The target was dynein light chain from Schistosomatidae.

Target sequence: MANGMAIDKSRAVIDKSDMLPEMEDDAVYVAANAMEKHNIDMHIASYIKHEFDRKYKPTWNCIVGKNFGSFIHHDRGGFVSFRLNGLNVLLFKLG

Starting antibody Fv, numbered sequentially along each chain: VH: QVQLVQSGGEVKKPGASVKVSCKASGYTFTGYLMSWVRQAPGQGLEWMGWIIRYSGKTNYEQKFQGRVTMTTDTSTGTAYMELRSLTSDDTAVYYCARTRYDDSSSSGFSIMEVWGQGTTVTVSS VL: DIQLTQSPDSLAVSLGERATINCKSSQSLYLSASGKNYLAWYQQKPGQPPKLLIYWASNRASGVPDRFSGSGSGTDFTLTISSLQAEDVAVYYCQQTFSYTWTFGGGTKVDIK

Here is the predicted structure of the unmutated complex.
Amino acid sequence: MANGMAIDKSRAVIDKSDMLPEMEDDAVYVAANAMEKHNIDMHIASYIKHEFDRKYKPTWNCIVGKNFGSFIHHDRGGFVSFRLNGLNVLLFKLG
Amino acid sequence: QVQLVQSGGEVKKPGASVKVSCKASGYTFTGYLMSWVRQAPGQGLEWMGWIIRYSGKTNYEQKFQGRVTMTTDTSTGTAYMELRSLTSDDTAVYYCARTRYDDSSSSGFSIMEVWGQGTTVTVSS
Amino acid sequence: DIQLTQSPDSLAVSLGERATINCKSSQSLYLSASGKNYLAWYQQKPGQPPKLLIYWASNRASGVPDRFSGSGSGTDFTLTISSLQAEDVAVYYCQQTFSYTWTFGGGTKVDIK
């Protein structure tokens, strides 16, 4: 089982999404980069949010953590929730 | 530079299957979306489907649903497209294409910026 | 499915003159959440794979000359070659990625008059 856990390190599991495929793929890519650069959940969330604000129409919101509940309002096509590297990522647009 | 290298051309009989491979050189990113497009002789571009490497999620054009399977080998970064129950209407050049991820956000992000060289599949009796 | 209609089917333009290609979508390609129009333009020369020119309706891809520009929003899009060069003889395709099922336009062949 030397590398059994490694198969899941970079692997995203999309829990819920209304994003277009391009943007959903970009969300996972940006999150992976954020987690390579940062170990603190808030810094990971900040990185993701700022990249989406820069690439797309502001303003985006991001929550990162191991366990949390959420009930949020979001713009159409501006929502993805996924797990990556043992963390839950919620990324959404409102306004 | 990132390049997509596809498997070689094939000649098939009606009813057979073909499986085309597409491997990225210099590819280091964890997630990407791969699309497959074909072009029959003298015809336009026809989208076949896409696959997301990190989840295996696929979406196929309706006319190929049930005949096509798109997969990836995450350990090698190789994508595959298998088309079954071939007819002469399937004679075409088959392309893979994917996004070019670039940390310099202002310049170049697009879902079909990097293309393979194409694989000619000829279906004849 | 979203249909894309290109016009004209073919176009002959004198060297140095402006070439204009239109692409009309059966529904809007604008997503307010991202602020983007999901319309791309490709150039294809014989025996070669397509080459991306424009993404998000108006963004030039890396290495694409300034004479290529894209414009439009919603359902109506235009590719303009401001000063046609000999190497621009090709077939041009629009493509939408707004829906999960992607589509290409039928293509526009550009030749030198």

All structures and outcomes here came from computational predictions of the interface, not from measurement.

With heavy-chain G56L and light-chain L31Y/T97K in place, the binder was predicted to far outperform the starting design. Light-chain K97 formed a salt bridge with target E22, which threonine had only grazed. Light-chain Y31 kept leucine's packing against target L20 and G77, adding M23 and a hydrogen bond to the G77 backbone. Heavy-chain L56 made no steady contact, so the light-chain pair probably mattered more. All three mutations entered the working design.

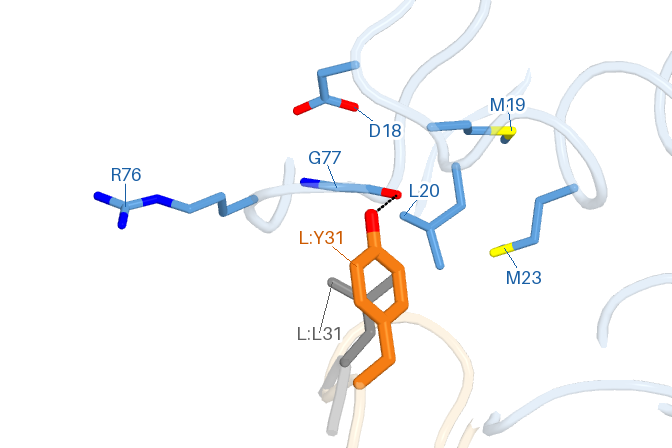
Light-chain L31Y near target L20, M23 and G77, with the old side chain gray, the new one orange and target residues blue. The close-ups each come from a single predicted structure, whose polar contacts are dashed; the text goes by what most predictions agree on, which may be fewer bonds.

When heavy-chain Y54D/K57A/D103E was introduced, predicted binding weakened sharply, and no reliable pose emerged. Heavy-chain Y54 had covered target S10, A12, I14 and V28, while heavy-chain K57 had paired with target E24. Removing a ring and a positive charge while adding an acid near E24 was the likely problem.

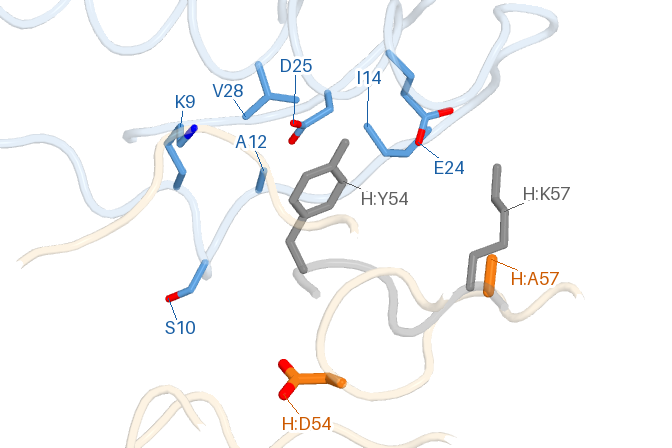
Heavy-chain Y54D/K57A laid onto the earlier pose, near target A12, I14, E24 and V28.

The variant carrying heavy-chain D103I/F109D and light-chain S34A was about level with the working design in predicted binding, and was not kept. Heavy-chain I103 exchanged a hydrogen bond to target Y29 for packing against Y29, V30 and N33, and removed a like charge near E51. Heavy-chain D109 lost phenylalanine's contact with target K55, while light-chain A34 preserved a backbone hydrogen bond to target K57. Gains and losses may have cancelled.

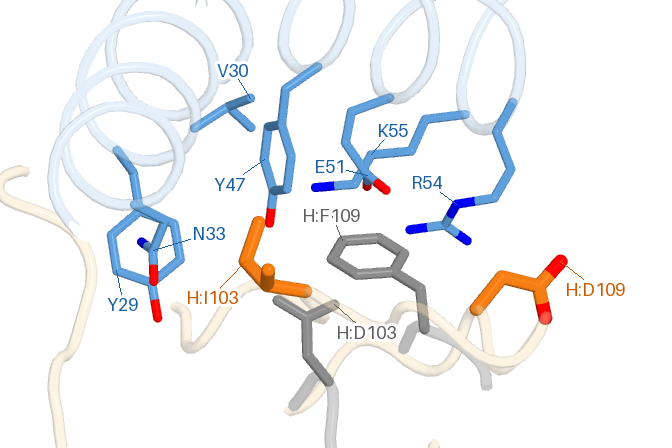
Heavy-chain D103I/F109D near target Y29, V30, N33 and K55.

Following heavy-chain F109R and light-chain Y31D/K97S, the binder was expected to bind far less tightly and could not be placed with confidence. Serine could not sustain the salt bridge to target E22, and aspartate presumably suited the nonpolar target residues L20 and M23 poorly.

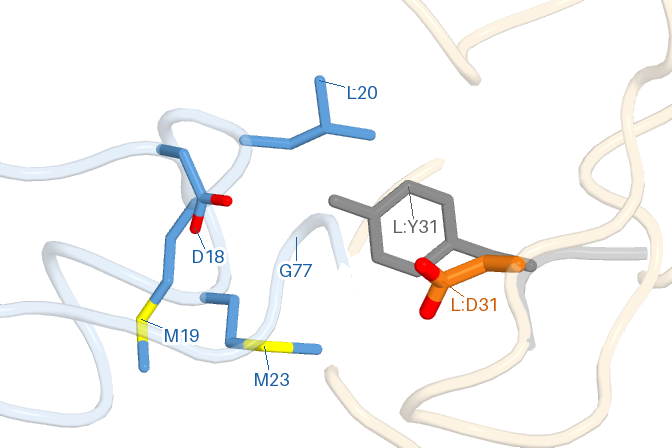
Light-chain Y31D near target D18, L20, M23 and G77.

With heavy-chain Y101D/D103A and light-chain S34Y, the binder fell far below the working design in the predictions, without a dependable pose. Heavy-chain Y101 had hydrogen-bonded to target D25 and lain against D26 and Y29, so aspartate there probably met repulsion. Alanine could not keep heavy-chain D103's bond to target Y29, and light-chain Y34 may have crowded target M23 and Y56.

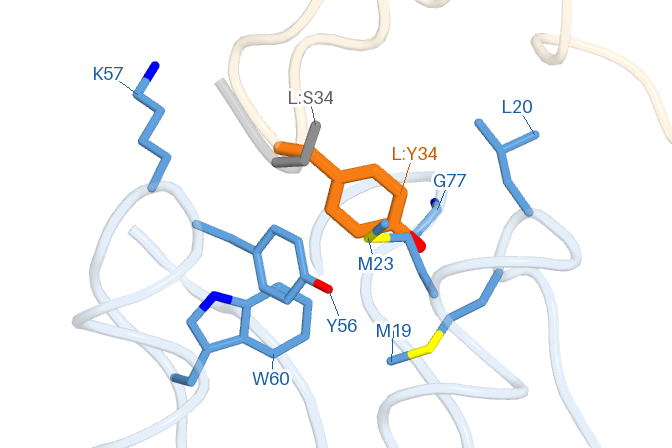
Light-chain S34Y near target M23, Y56 and K57.

Introducing heavy-chain F29D/Y32H/T99K improved predicted binding, and this became the working design. Where threonine had hardly reached the target, heavy-chain K99 formed a salt bridge with target D26 and a hydrogen bond to the E22 backbone. Heavy-chain H32 kept tyrosine's contacts and added a bond to the target S10 backbone, while heavy-chain D29 stayed peripheral. A further lysine facing the acidic helix plausibly helped, though its effect was not isolated.

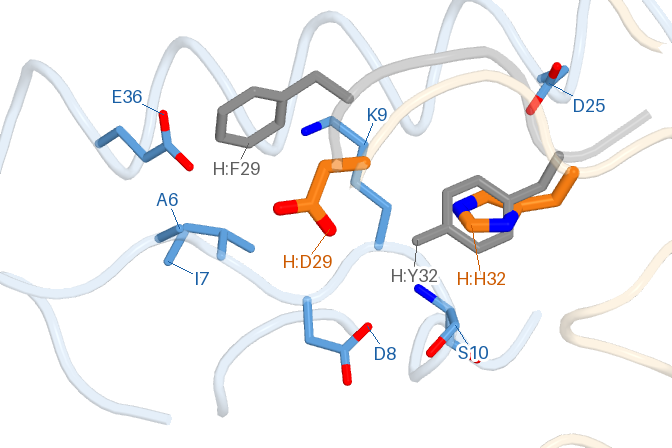
Heavy-chain F29D/Y32H near target D8, K9, S10 and D25.

Set against the working design, the variant with heavy-chain D103S and light-chain S32F/A33G was far inferior in computed binding. Heavy-chain S103 lost aspartate's hydrogen bonds to target Y29 and N33, and light-chain G33 gave up alanine's packing against target G77. Light-chain F32 found no lasting partner to compensate.

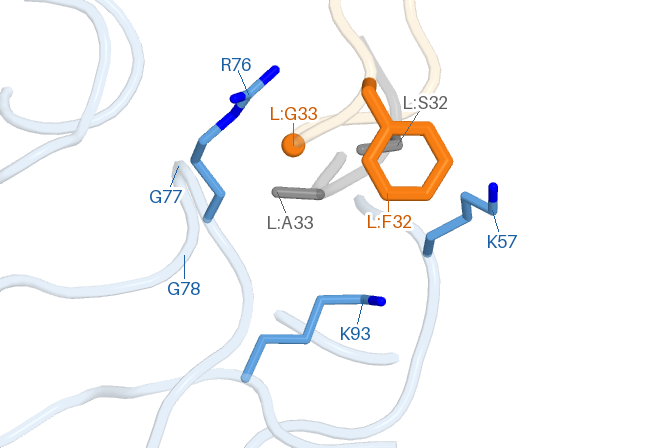
Light-chain S32F/A33G near target K57, G77 and K93.

After heavy-chain G31Y/F109I and light-chain W56D, the binder was predicted to bind much less tightly. Heavy-chain F109 had spanned target D26, Y29, V30 and K55, whereas isoleucine, in a shifted pose, reached only D25. Light-chain D56 lost tryptophan's packing against target K55 and Y56. New contacts from heavy-chain Y31 to target I7, K9 and Y29 apparently could not offset these losses.

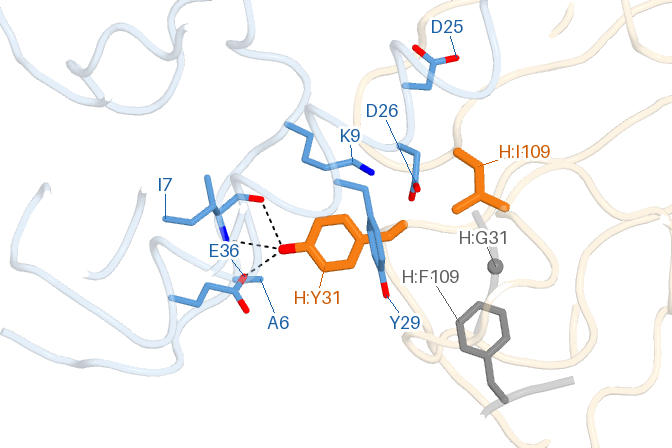
Heavy-chain G31Y/F109I near target I7, K9, D25 and Y29, with the old binder laid onto the new pose.

With heavy-chain R53K/S107T/F109I in place, the modelled binder greatly underperformed the working design. Again the pose moved and isoleucine rested only on target D25. Heavy-chain K53 and T107 also lost contacts with target S10 and R54, respectively. The repeat cast suspicion on F109I without proving it responsible.

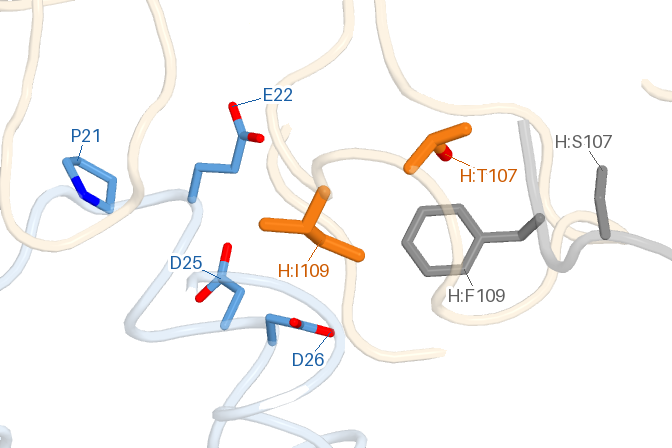
Heavy-chain S107T/F109I near target E22, D25 and D26, with the old binder laid onto the new pose.

When heavy-chain D29F and light-chain A33V/K36E were introduced, predicted binding stayed about the same, and the working design stood. Light-chain V33 extended alanine's contact with target G77 to M23, W60 and G78, and its backbone hydrogen-bonded to target K93. Light-chain E36 traded contacts with target K55 and Y56 for a salt bridge to K57. Heavy-chain F29 made no steady contact. Losses elsewhere, including light-chain Y31's packing against target G77, may have balanced the gains.

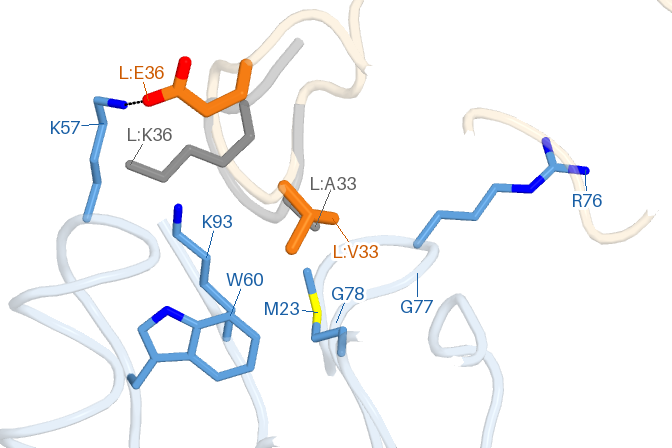
Light-chain A33V/K36E near target M23, K57, W60 and G77.

The variant combining heavy-chain K99S with light-chain A33V/K97S was far inferior to the working design in predicted binding. Valine made the same packing contacts, but the salt bridges to target D26 and E22 disappeared and the pose shifted. This suggested that at least one of the two lysines anchored the binder on the acidic helix.

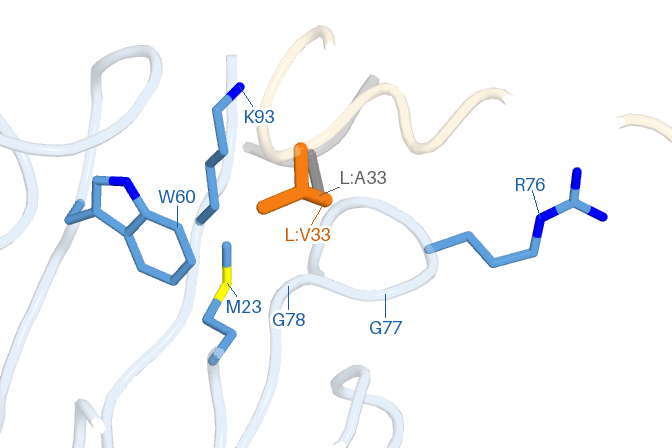
Light-chain A33V near target M23, W60, G77 and G78.

Following heavy-chain F109L and light-chain F98W/W102M, the binder was expected to hold the target far less tightly. Leucine retained only target K55 from phenylalanine's broad footprint, and light-chain M102 merely brushed target E22, where tryptophan had packed. Light-chain W98 remained marginal beside target L20. Lost aromatic surface was a plausible cause.

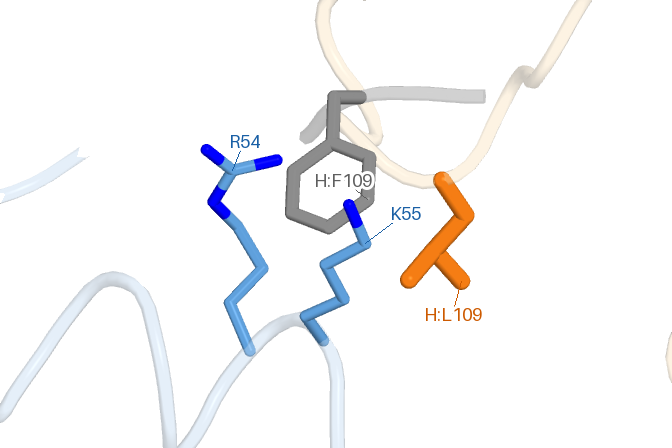
Heavy-chain F109L near target R54 and K55, with the old binder laid onto the new pose.

With heavy-chain G31L/Y54G/G108S, the binder was predicted to underperform the working design. Heavy-chain G54 gave up tyrosine's packing against target S10, A12, I14 and V28 and its hydrogen bond to E24, probably the main cost. In the altered pose, heavy-chain L31 reached target S10, while heavy-chain S108 had no stable partner.

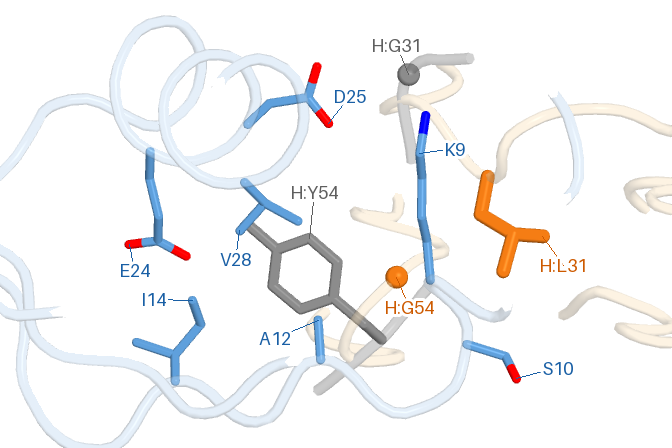
Heavy-chain G31L/Y54G near target S10, A12, I14 and V28.

Once heavy-chain Y101D and light-chain S32M/A33Y were introduced, computed binding weakened greatly, leaving no trustworthy pose. As before, aspartate replaced a tyrosine lying against target D26, inviting repulsion. Light-chain Y33 may also have been too bulky for the space beside target G77.

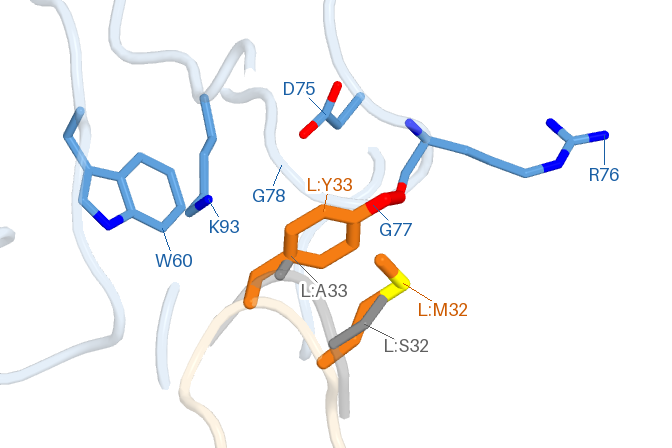
Light-chain S32M/A33Y near target W60, G77 and K93.

Compared with the working design, the light-chain A33V/K36N/S99G variant was superior in predicted binding and was kept. Valine again met target M23, W60, G77 and G78, with a backbone bond to K93. Light-chain N36 lost lysine's contacts, and light-chain G99, like serine, made none. The pose shifted, bringing heavy-chain H32 onto target D26 and Y29. Since A33V had also accompanied a tie and a large loss, its contacts alone did not explain the gain.

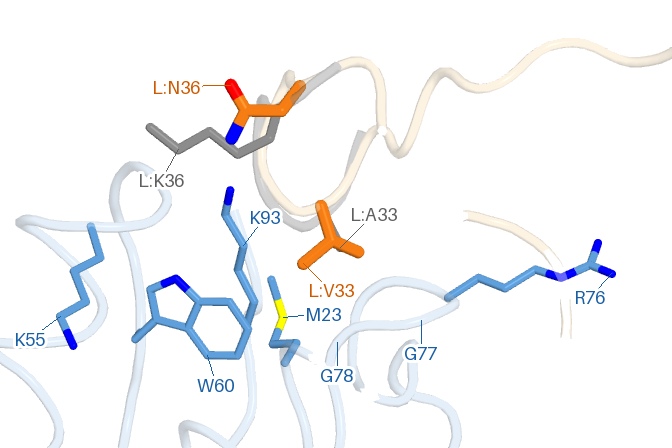
Light-chain A33V/K36N near target M23, K55, W60 and K93.

This last variant was the best overall, predicted to bind far better than the start through a confidently modelled interface. It carried heavy-chain F29D/Y32H/G56L/T99K and light-chain L31Y/A33V/K36N/T97K/S99G.

Final design: VH: QVQLVQSGGEVKKPGASVKVSCKASGYTDTGHLMSWVRQAPGQGLEWMGWIIRYSLKTNYEQKFQGRVTMTTDTSTGTAYMELRSLTSDDTAVYYCARKRYDDSSSSGFSIMEVWGQGTTVTVSS VL: DIQLTQSPDSLAVSLGERATINCKSSQSLYYSVSGNNYLAWYQQKPGQPPKLLIYWASNRASGVPDRFSGSGSGTDFTLTISSLQAEDVAVYYCQQKFGYTWTFGGGTKVDIK

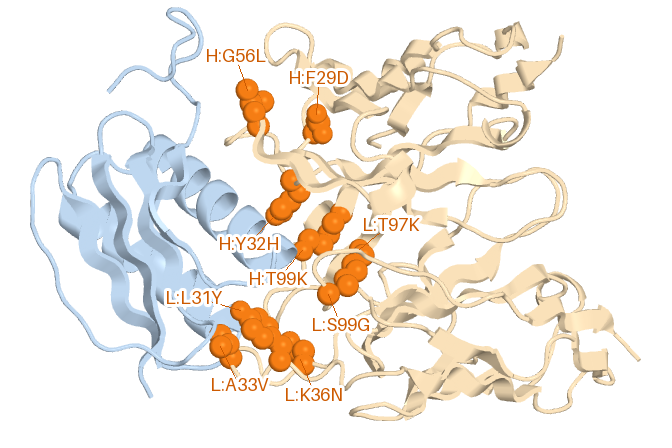
The whole final complex, with the target pale blue, the binder pale orange and side chains that differ from the start as orange spheres.

Because mutations always came in groups, preferences at single positions remained inferences. The predictions favored positive charge facing the target's acidic helix: light-chain K97 and heavy-chain K99 both ended up paired with target E22, and heavy-chain K57 with target E24. Around these they favored aromatics, with heavy-chain Y54 against target S10 and V28, heavy-chain Y101 against target D26, and light-chain Y31, W56 and W102 against target L20, Y56 and E22, respectively. Light-chain position 33 suited a small nonpolar side chain, valine or alanine, beside target G77.

The predictions argued against removing the lysine pair, putting glycine or tyrosine at light-chain 33, or placing aspartate at heavy-chain 54 or 101 or light-chain 31 or 56. Phenylalanine looked safest at heavy-chain 109, beside target K55, although one combination tolerated aspartate there.